# Tuning a nanobody against a DUF2087 protein

The target, a DUF2087 domain-containing protein from Bacillota: MEQKLNIKRFLDDSGRITQLPQKQKVRYALLEYLAEKFEIDCSYTERDVNDICNKWHTFEDYFLLRRELVDNGLLCRERDDSIYWKVPINTKERKVNDEY

The starting nanobody: QVQLQESGGGLVQAGGSLRLSCTTSGRTSSIVVISWFRQAPGEEREFVGAINWSDGSTYYADSVKGRFTISRDNAKNTFYLQMNSLKTEDTAVYYCAAAARESGSSNEFIQYWGQGTQVTVSS

Here is the predicted structure of the unmutated complex.
């Protein structure tokens, strides 16, 4: 319940992300929510990733969302950006005391 | 920058076992996840399982849960895929892969791949 409350105000009624907040904990939770729309056992082209990002946000900036997913270790890509896949575990190192 | 070498593939009868090895080298401090994938002829590459480099947590595709186990050797440069109760459907080229941070000034993650090792399960 509290986890839903932490991100719910950034979702519309259809579950699409309406903005990415600046607070790193909430921002990352929204990116984890977006990453749940990808399957662990699938490979995706860049266009596939763009389409999924477009489906789940409202502000017409799939490029930002895709970059954030990769930068936060939620997606992994081949060096030439042609193929992406979901990293199945959280790879972000936790050094911030934002989990109280 | 990260190199991966698979070994241990071969021919085995259904119900049998094989252990694959993945030896990592290069900038291994940048690796965060080691994964196994497989690809049968004419099919898309399929996730098999993964292990977190730092805490050792493991994850498996539903098709292999209870039959396959990922482990790490004491030197931490070699990872194993233990495959038990093999089925003909497990026949594929198996790849190990590493998700790694591309550089110290970037949080970008890149997947590096081995060349693959063939596993053939006969009835």
């Amino acid at each position: 319940m509290e986890q839903k409350l932490n991100i719910k105000r950034f979702l519309d009624d259809s579950g699409r992300i309406t903005q990415l907040p600046q607070k790193q904990k909430v921002r990352y939770a929204l990116l984890e929510y977006l990453a749940e729309k990808f399957e662990i056992d699938c490979s995706y082209t860049e266009r596939d990733v763009n389409d999924i990002c477009n489906k789940w946000h409202t502000f017409e900036d799939y490029f930002l969302l895709r970059r954030e997913l990769v930068d936060n270790g939620l997606l992994c890509r081949e060096r030439d950006d042609s193929i992406y896949w979901k990293v199945p575990i959280n790879t972000k190192e936790r050094k911030v005391n934002d989990e109280y | 920058q990260v190199q991966l070498q698979e070994s241990g593939g071969g021919l085995v009868q259904a119900g049998g076992s094989l252990r694959l090895s993945c030896t990592t080298s290069g900038r291994t401090s940048s690796i965060v996840v080691i994964s196994w994938f497989r690809q049968a002829p004419g099919e898309e590459r399929e996730f098999v399982g993964a292990i977190n480099w730092s805490d050792g947590s493991t994850y498996y595709a539903d098709s292999v849960k209870g039959r396959f186990t990922i482990s790490r050797d004491n030197a931490k440069n070699t990872f194993y895929l233990q495959m038990n109760s093999l089925k003909t459907e497990d026949t594929a080229v198996y790849y190990c892969a590493a998700a790694a941070r591309e550089s110290g000034s970037s949080n970008e993650f890149i997947q590096y791949w081995g060349q693959g090792t063939q596993v053939t399960v006969s009835s």

Numbering is sequential along each chain, without an antibody scheme. The nanobody's CDR3 loop lies along the target strand carrying Cys76 and Arg77, near Trp85. CDR1 and CDR2 meet the target loop around Ile89, while the framework reaches target Ile40. All structures and binding effects here are computed, not measured in a laboratory.

## Trial 1: glutamine 111 to phenylalanine

In CDR3, Gln111 rests against target Cys76 and Trp85 and pairs backbones with Arg77. Is phenylalanine harmful or helpful to the complex?

Result: Helpful, by prediction, and this becomes the baseline. Phe111 keeps those contacts and adds target Glu78. The ring's broader surface may help in this setting, though the pose also shifts and two polar contacts disappear.

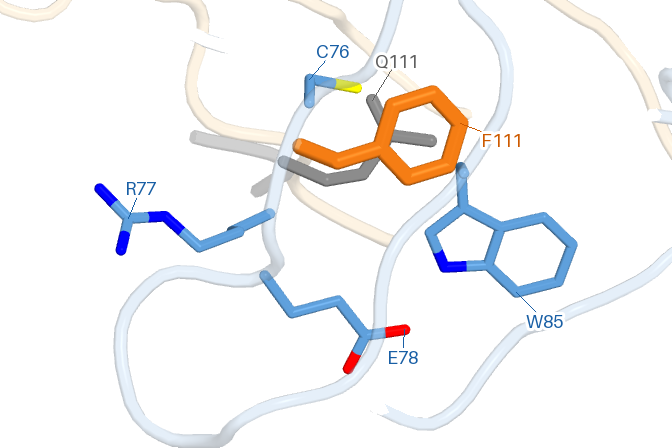
Glutamine 111 (gray) to phenylalanine (orange), with target Cys76, Glu78 and Trp85 (blue). Throughout, dashed lines are the polar contacts of just the one model drawn; only those that persist from model to model count as bonds in the text.

## Trial 2: isoleucine 110 to glycine

CDR3's Ile110 leans on target Arg79. Which way does affinity move with glycine?

Result: Sharply downward in the model, with no reliable pose. Glycine probably sacrifices packing and loosens the loop.

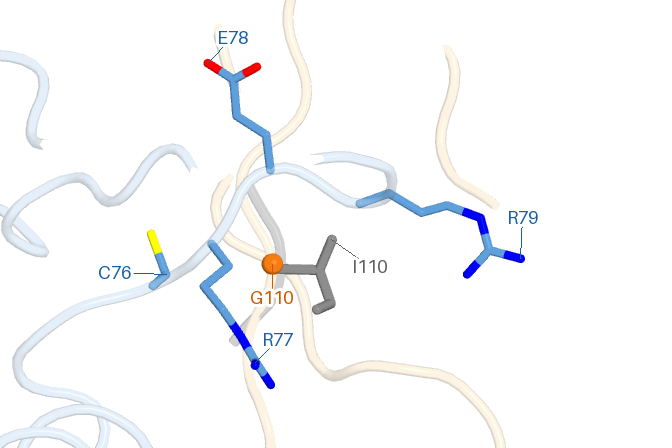
Isoleucine 110 to glycine, overlaid on the baseline pose near target Arg77 and Arg79.

## Trial 3: alanine 50 to leucine, serine 106 to tyrosine

CDR2's Ala50 touches target Pro88, while CDR3's Ser106 has no consistent partner. Do these changes raise binding?

Result: They don't; they lower predicted binding and leave the pose uncertain. Leucine may crowd the proline, but either change could be responsible.

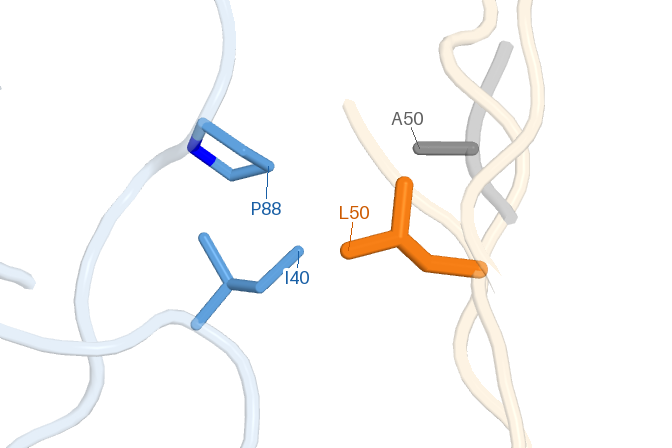
Alanine 50 to leucine, with target Ile40 and Pro88.

## Trial 4: tyrosine 112 to arginine

CDR3's Tyr112 lies against target Arg79. Does arginine harm or help?

Result: It harms the modelled complex, and no dependable pose emerges. Repulsion between the two arginines is a plausible cause.

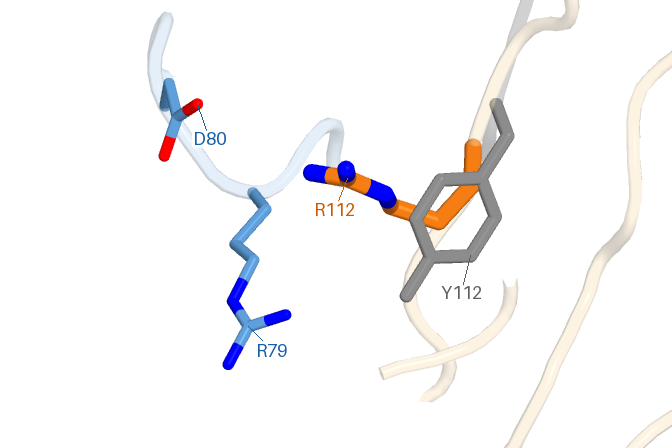
Tyrosine 112 to arginine, with target Arg79 and Asp80.

## Trial 5: serine 54 to glycine, serine 105 to leucine

CDR2's Ser54 hydrogen-bonds to target Glu93, and CDR3's Ser105 grazes target Lys95. Where does affinity go?

Result: Nowhere much in the prediction, so the baseline stands. In a shifted pose, Gly54 only brushes target Tyr100 and Leu105 finds no lasting partner. Neither serine seems essential.

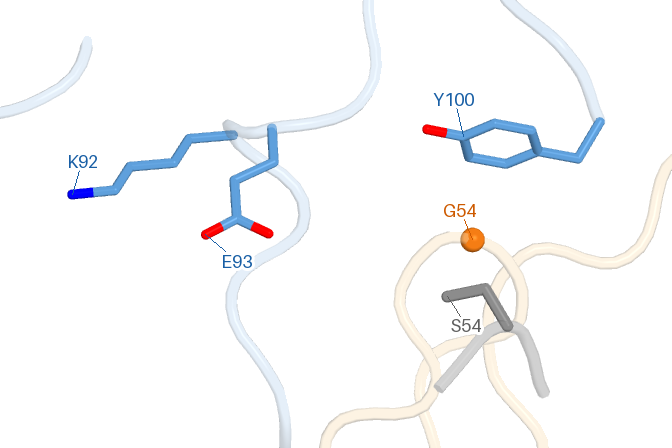
Serine 54 to glycine, with target Glu93 and Tyr100.

## Trial 6: phenylalanine 109 to histidine, isoleucine 110 to tyrosine

In CDR3, Phe109 contacts target Gly73 and Val87, and Ile110 meets target Arg79. Does this pair raise binding?

Result: It doesn't; computed binding is about flat. His109 hydrogen-bonds to the target backbone at Val70, Gly73 and Arg77, while Tyr110 covers target Arg77 and Arg79. The new bonds may merely repay the cost of displacing water.

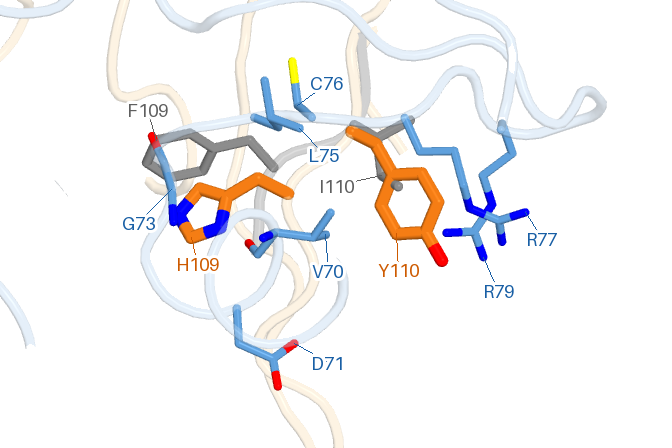
Phenylalanine 109 to histidine and isoleucine 110 to tyrosine, with target Val70, Gly73, Arg77 and Arg79.

## Trial 7: asparagine 107 to glycine, phenylalanine 109 to tyrosine

CDR3's Asn107 touches target Asn72 and Arg94 and bonds to the backbones of Gly73 and Lys95. Binder Phe109 sits on target Gly73 and Val87. Are the changes harmful or helpful?

Result: Neither; the prediction is roughly neutral. The pose shifts, and Gly107 just skims target Asp71. Tyr109 spreads over target Asp71 through Gly73 and Cys76, perhaps offsetting the lost contacts.

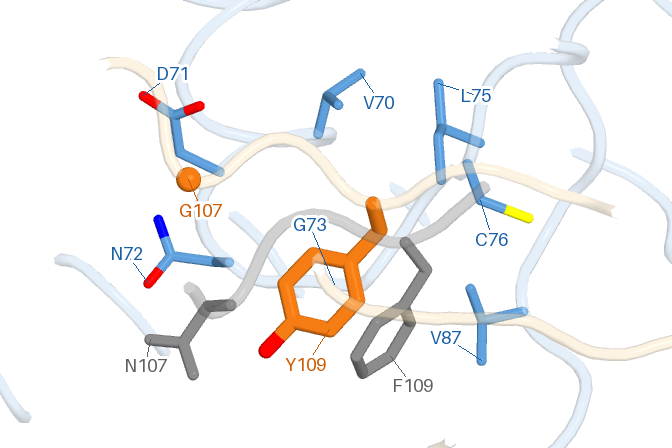
Asparagine 107 to glycine and phenylalanine 109 to tyrosine, with target Asp71, Gly73 and Cys76.

## Trial 8: asparagine 107 to leucine, phenylalanine 111 to tyrosine

Binder Asn107 bonds to target Gly73 and Lys95, and Phe111 covers target Cys76, Glu78 and Trp85. Which direction does affinity take?

Result: Steeply downward, as computed. With no trustworthy pose, contacts cannot explain the drop.

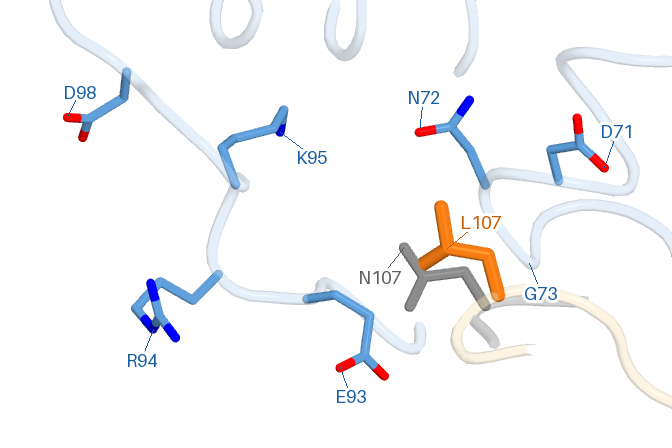
Asparagine 107 to leucine, with target Asn72, Gly73 and Lys95.

## Trial 9: serine 57 to arginine, tyrosine 59 to arginine

In CDR2, Ser57 has no regular partner and Tyr59 touches target Ile40. Do two arginines raise binding?

Result: They do, by a large predicted margin, making a new baseline. Arg57 hydrogen-bonds to the backbone of target Asn90. Arg59 keeps target Ile40, adds Ile89 and bonds to Pro88's backbone. Arginine likely suits this loop because its long stem packs while its tip reaches exposed carbonyls.

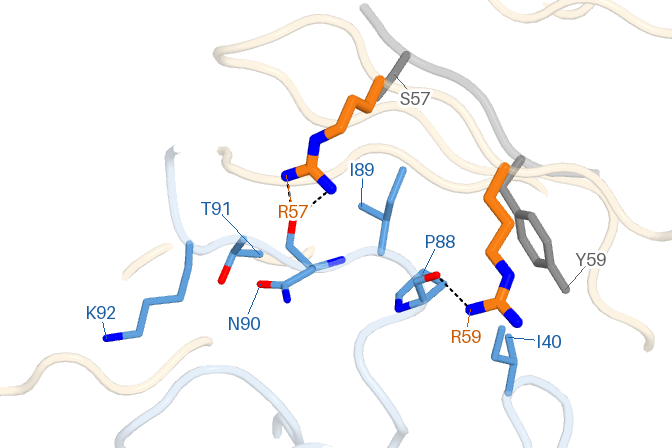
Serine 57 and tyrosine 59 to arginine, with target Ile40, Pro88, Ile89 and Asn90.

## Trial 10: arginine 57 to serine, phenylalanine 111 to tyrosine

Binder Arg57 bonds to target Asn90, and Phe111 rests on target Cys76 and Trp85. Is replacing them harmful or helpful?

Result: Harmful, the model says. Tyr111 preserves the ring's contacts, but Ser57 scarcely reaches target Ile89. The missing hydrogen bond may matter, though it is not tested alone.

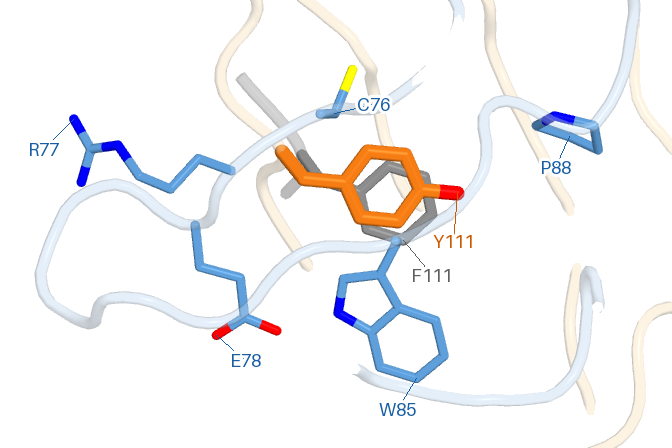
Phenylalanine 111 to tyrosine, with target Cys76, Glu78 and Trp85.

## Trial 11: arginine 59 to tyrosine, phenylalanine 111 to methionine

Binder Arg59 spans target Ile40, Pro88 and Ile89, while Phe111 meets target Cys76 and Trp85. Which way does affinity move?

Result: Downward, by prediction. Met111 retains its predecessor's partners, but Tyr59 keeps only target Ile40, and binder Arg57 loses its hydrogen bond. That suggests a weaker CDR2 grip without clearing methionine of blame.

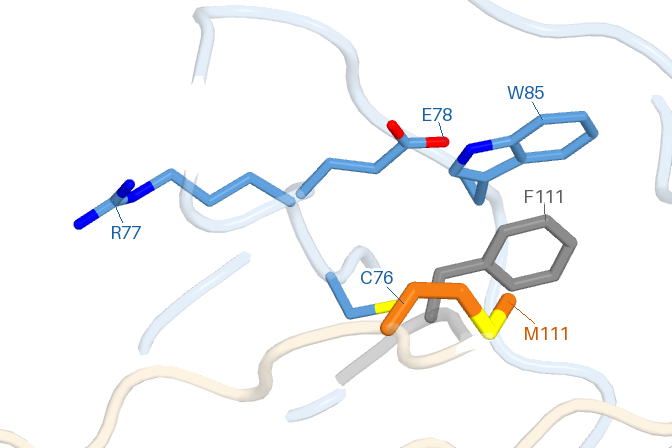
Phenylalanine 111 to methionine, with target Cys76 and Trp85.

## Trial 12: glutamate 108 to tryptophan, tyrosine 112 to glutamine

CDR3's Glu108 touches target Val70 and forms a salt bridge with Arg77. Binder Tyr112 lies on target Arg79. Do these changes raise binding?

Result: They don't; predicted binding falls greatly, and the pose is unresolved. Giving up both a charge pair and aromatic packing is the likely cost.

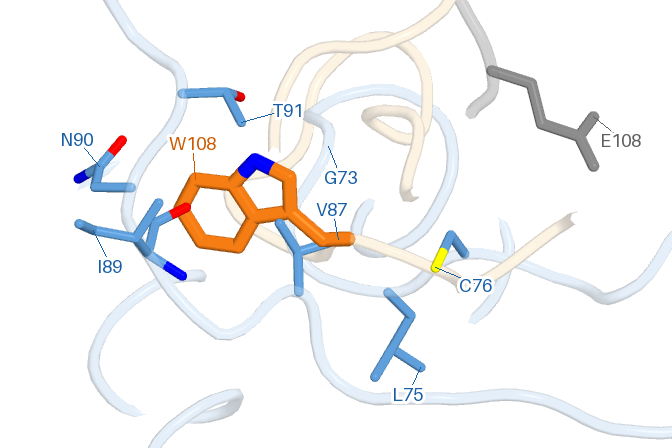
Glutamate 108 to tryptophan, overlaid on the baseline pose with target Gly73, Cys76 and Val87.

## Trial 13: asparagine 107 to glycine, phenylalanine 111 to glutamine

Binder Asn107 now only grazes target Val70 and Asp71, while Phe111 still covers target Cys76 and Trp85. Is this pair harmful or helpful?

Result: Helpful in the model, and it becomes the baseline. Gly107 brushes target Asp71, Gln111 keeps the same partners, and binder Val33, Arg57 and Ala99 gain packing. Glycine may let CDR3 settle, but neither change earns sole credit. Trials 1 and 7 suggest their effects depend on the surrounding sequence.

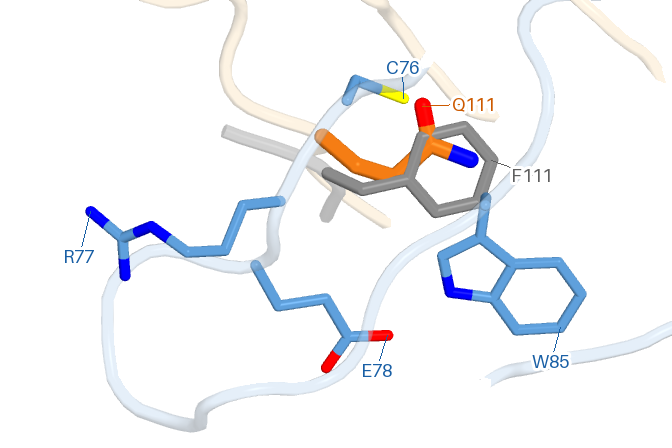
Phenylalanine 111 to glutamine, with target Cys76, Arg77 and Trp85.

## Trial 14: serine 35 to asparagine

CDR1's Ser35 lightly touches target Pro88. Where does asparagine send affinity?

Result: Far downward, as modelled. Asn35 holds no stable contact, the pose shifts, and packing on target Pro88 and Ile89 is reduced. There may be too little room for the larger side chain.

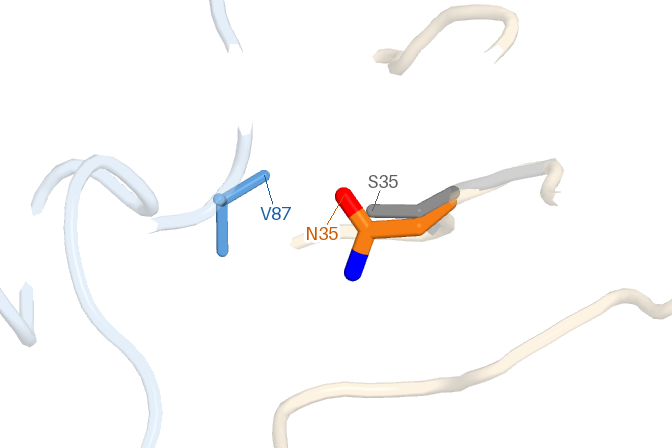
Serine 35 to asparagine near target Val87, with the baseline binder overlaid on the variant's pose.

## Trial 15: aspartate 55 to tyrosine, glycine 107 to arginine

CDR2's Asp55 skims target Arg94, as CDR3's Gly107 does target Asp71. Do larger residues raise binding?

Result: They don't; expected binding drops sharply, with no credible pose. The light original contacts don't explain why.

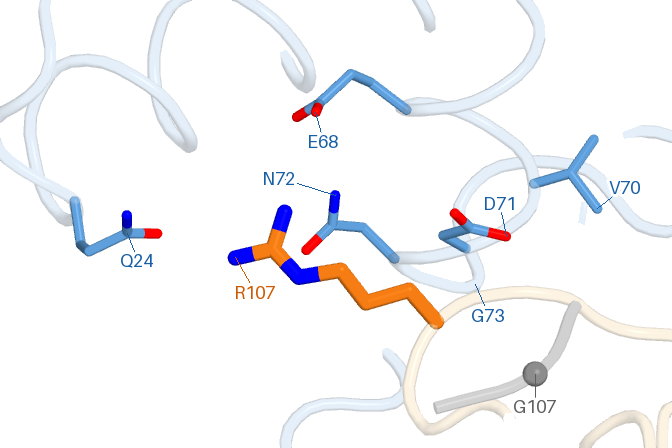
Glycine 107 to arginine, overlaid on the baseline pose near target Asp71 and Asn72.

## Trial 16: phenylalanine 109 to tyrosine, isoleucine 110 to phenylalanine

Binder Phe109 now nestles among target Asp71 through Gly73, Cys76 and Thr91, and Ile110 meets target Arg79. Do these changes harm or help?

Result: They do great harm in the prediction. The nanobody docks differently, with Tyr109 at target Glu39 and Ile40, and Phe110 at target Lys92 and Arg94. Each position tolerates tyrosine in an earlier trial, so this combination or the newer baseline may be the problem.

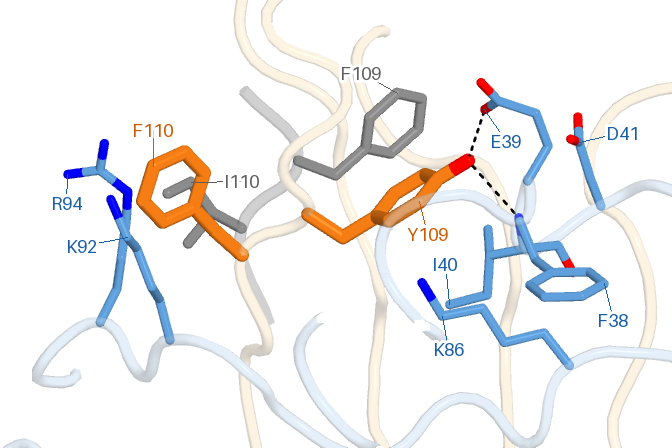
Phenylalanine 109 to tyrosine and isoleucine 110 to phenylalanine in the variant's pose, with target Glu39, Ile40, Lys92 and Arg94.

## The resulting design

The best design comes from trial 13: QVQLQESGGGLVQAGGSLRLSCTTSGRTSSIVVISWFRQAPGEEREFVGAINWSDGRTRYADSVKGRFTISRDNAKNTFYLQMNSLKTEDTAVYYCAAAARESGSSGEFIQYWGQGTQVTVSS

It carries serine 57 to arginine, tyrosine 59 to arginine and asparagine 107 to glycine, and is predicted to bind far better than the start.

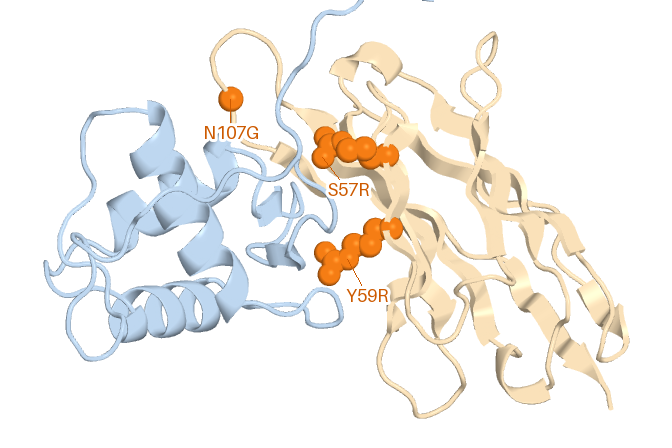
The final complex, with the target pale blue, the binder pale orange and changed side chains as orange spheres.

## What this target wants

The predictions favor two grips. In CDR2, arginines at 57 and 59 donate hydrogen bonds to the target backbone at Asn90 and Pro88. In CDR3, acidic Glu108 pairs with target Arg77, a ring at 109 lies over target Gly73, and bulky, uncharged residues at 110 and 112 meet target Arg79. Position 111 pairs backbones with the target strand and accepts glutamine or phenylalanine, depending on context. Framework aromatics Phe37, Phe47 and Trp113 cover target Ile40 and Trp85.

The predictions also favor keeping binder position 35 small and, less certainly, 50 and 107. They argue against glycine at 110, arginine at 112, and replacing Glu108 and Tyr112 together.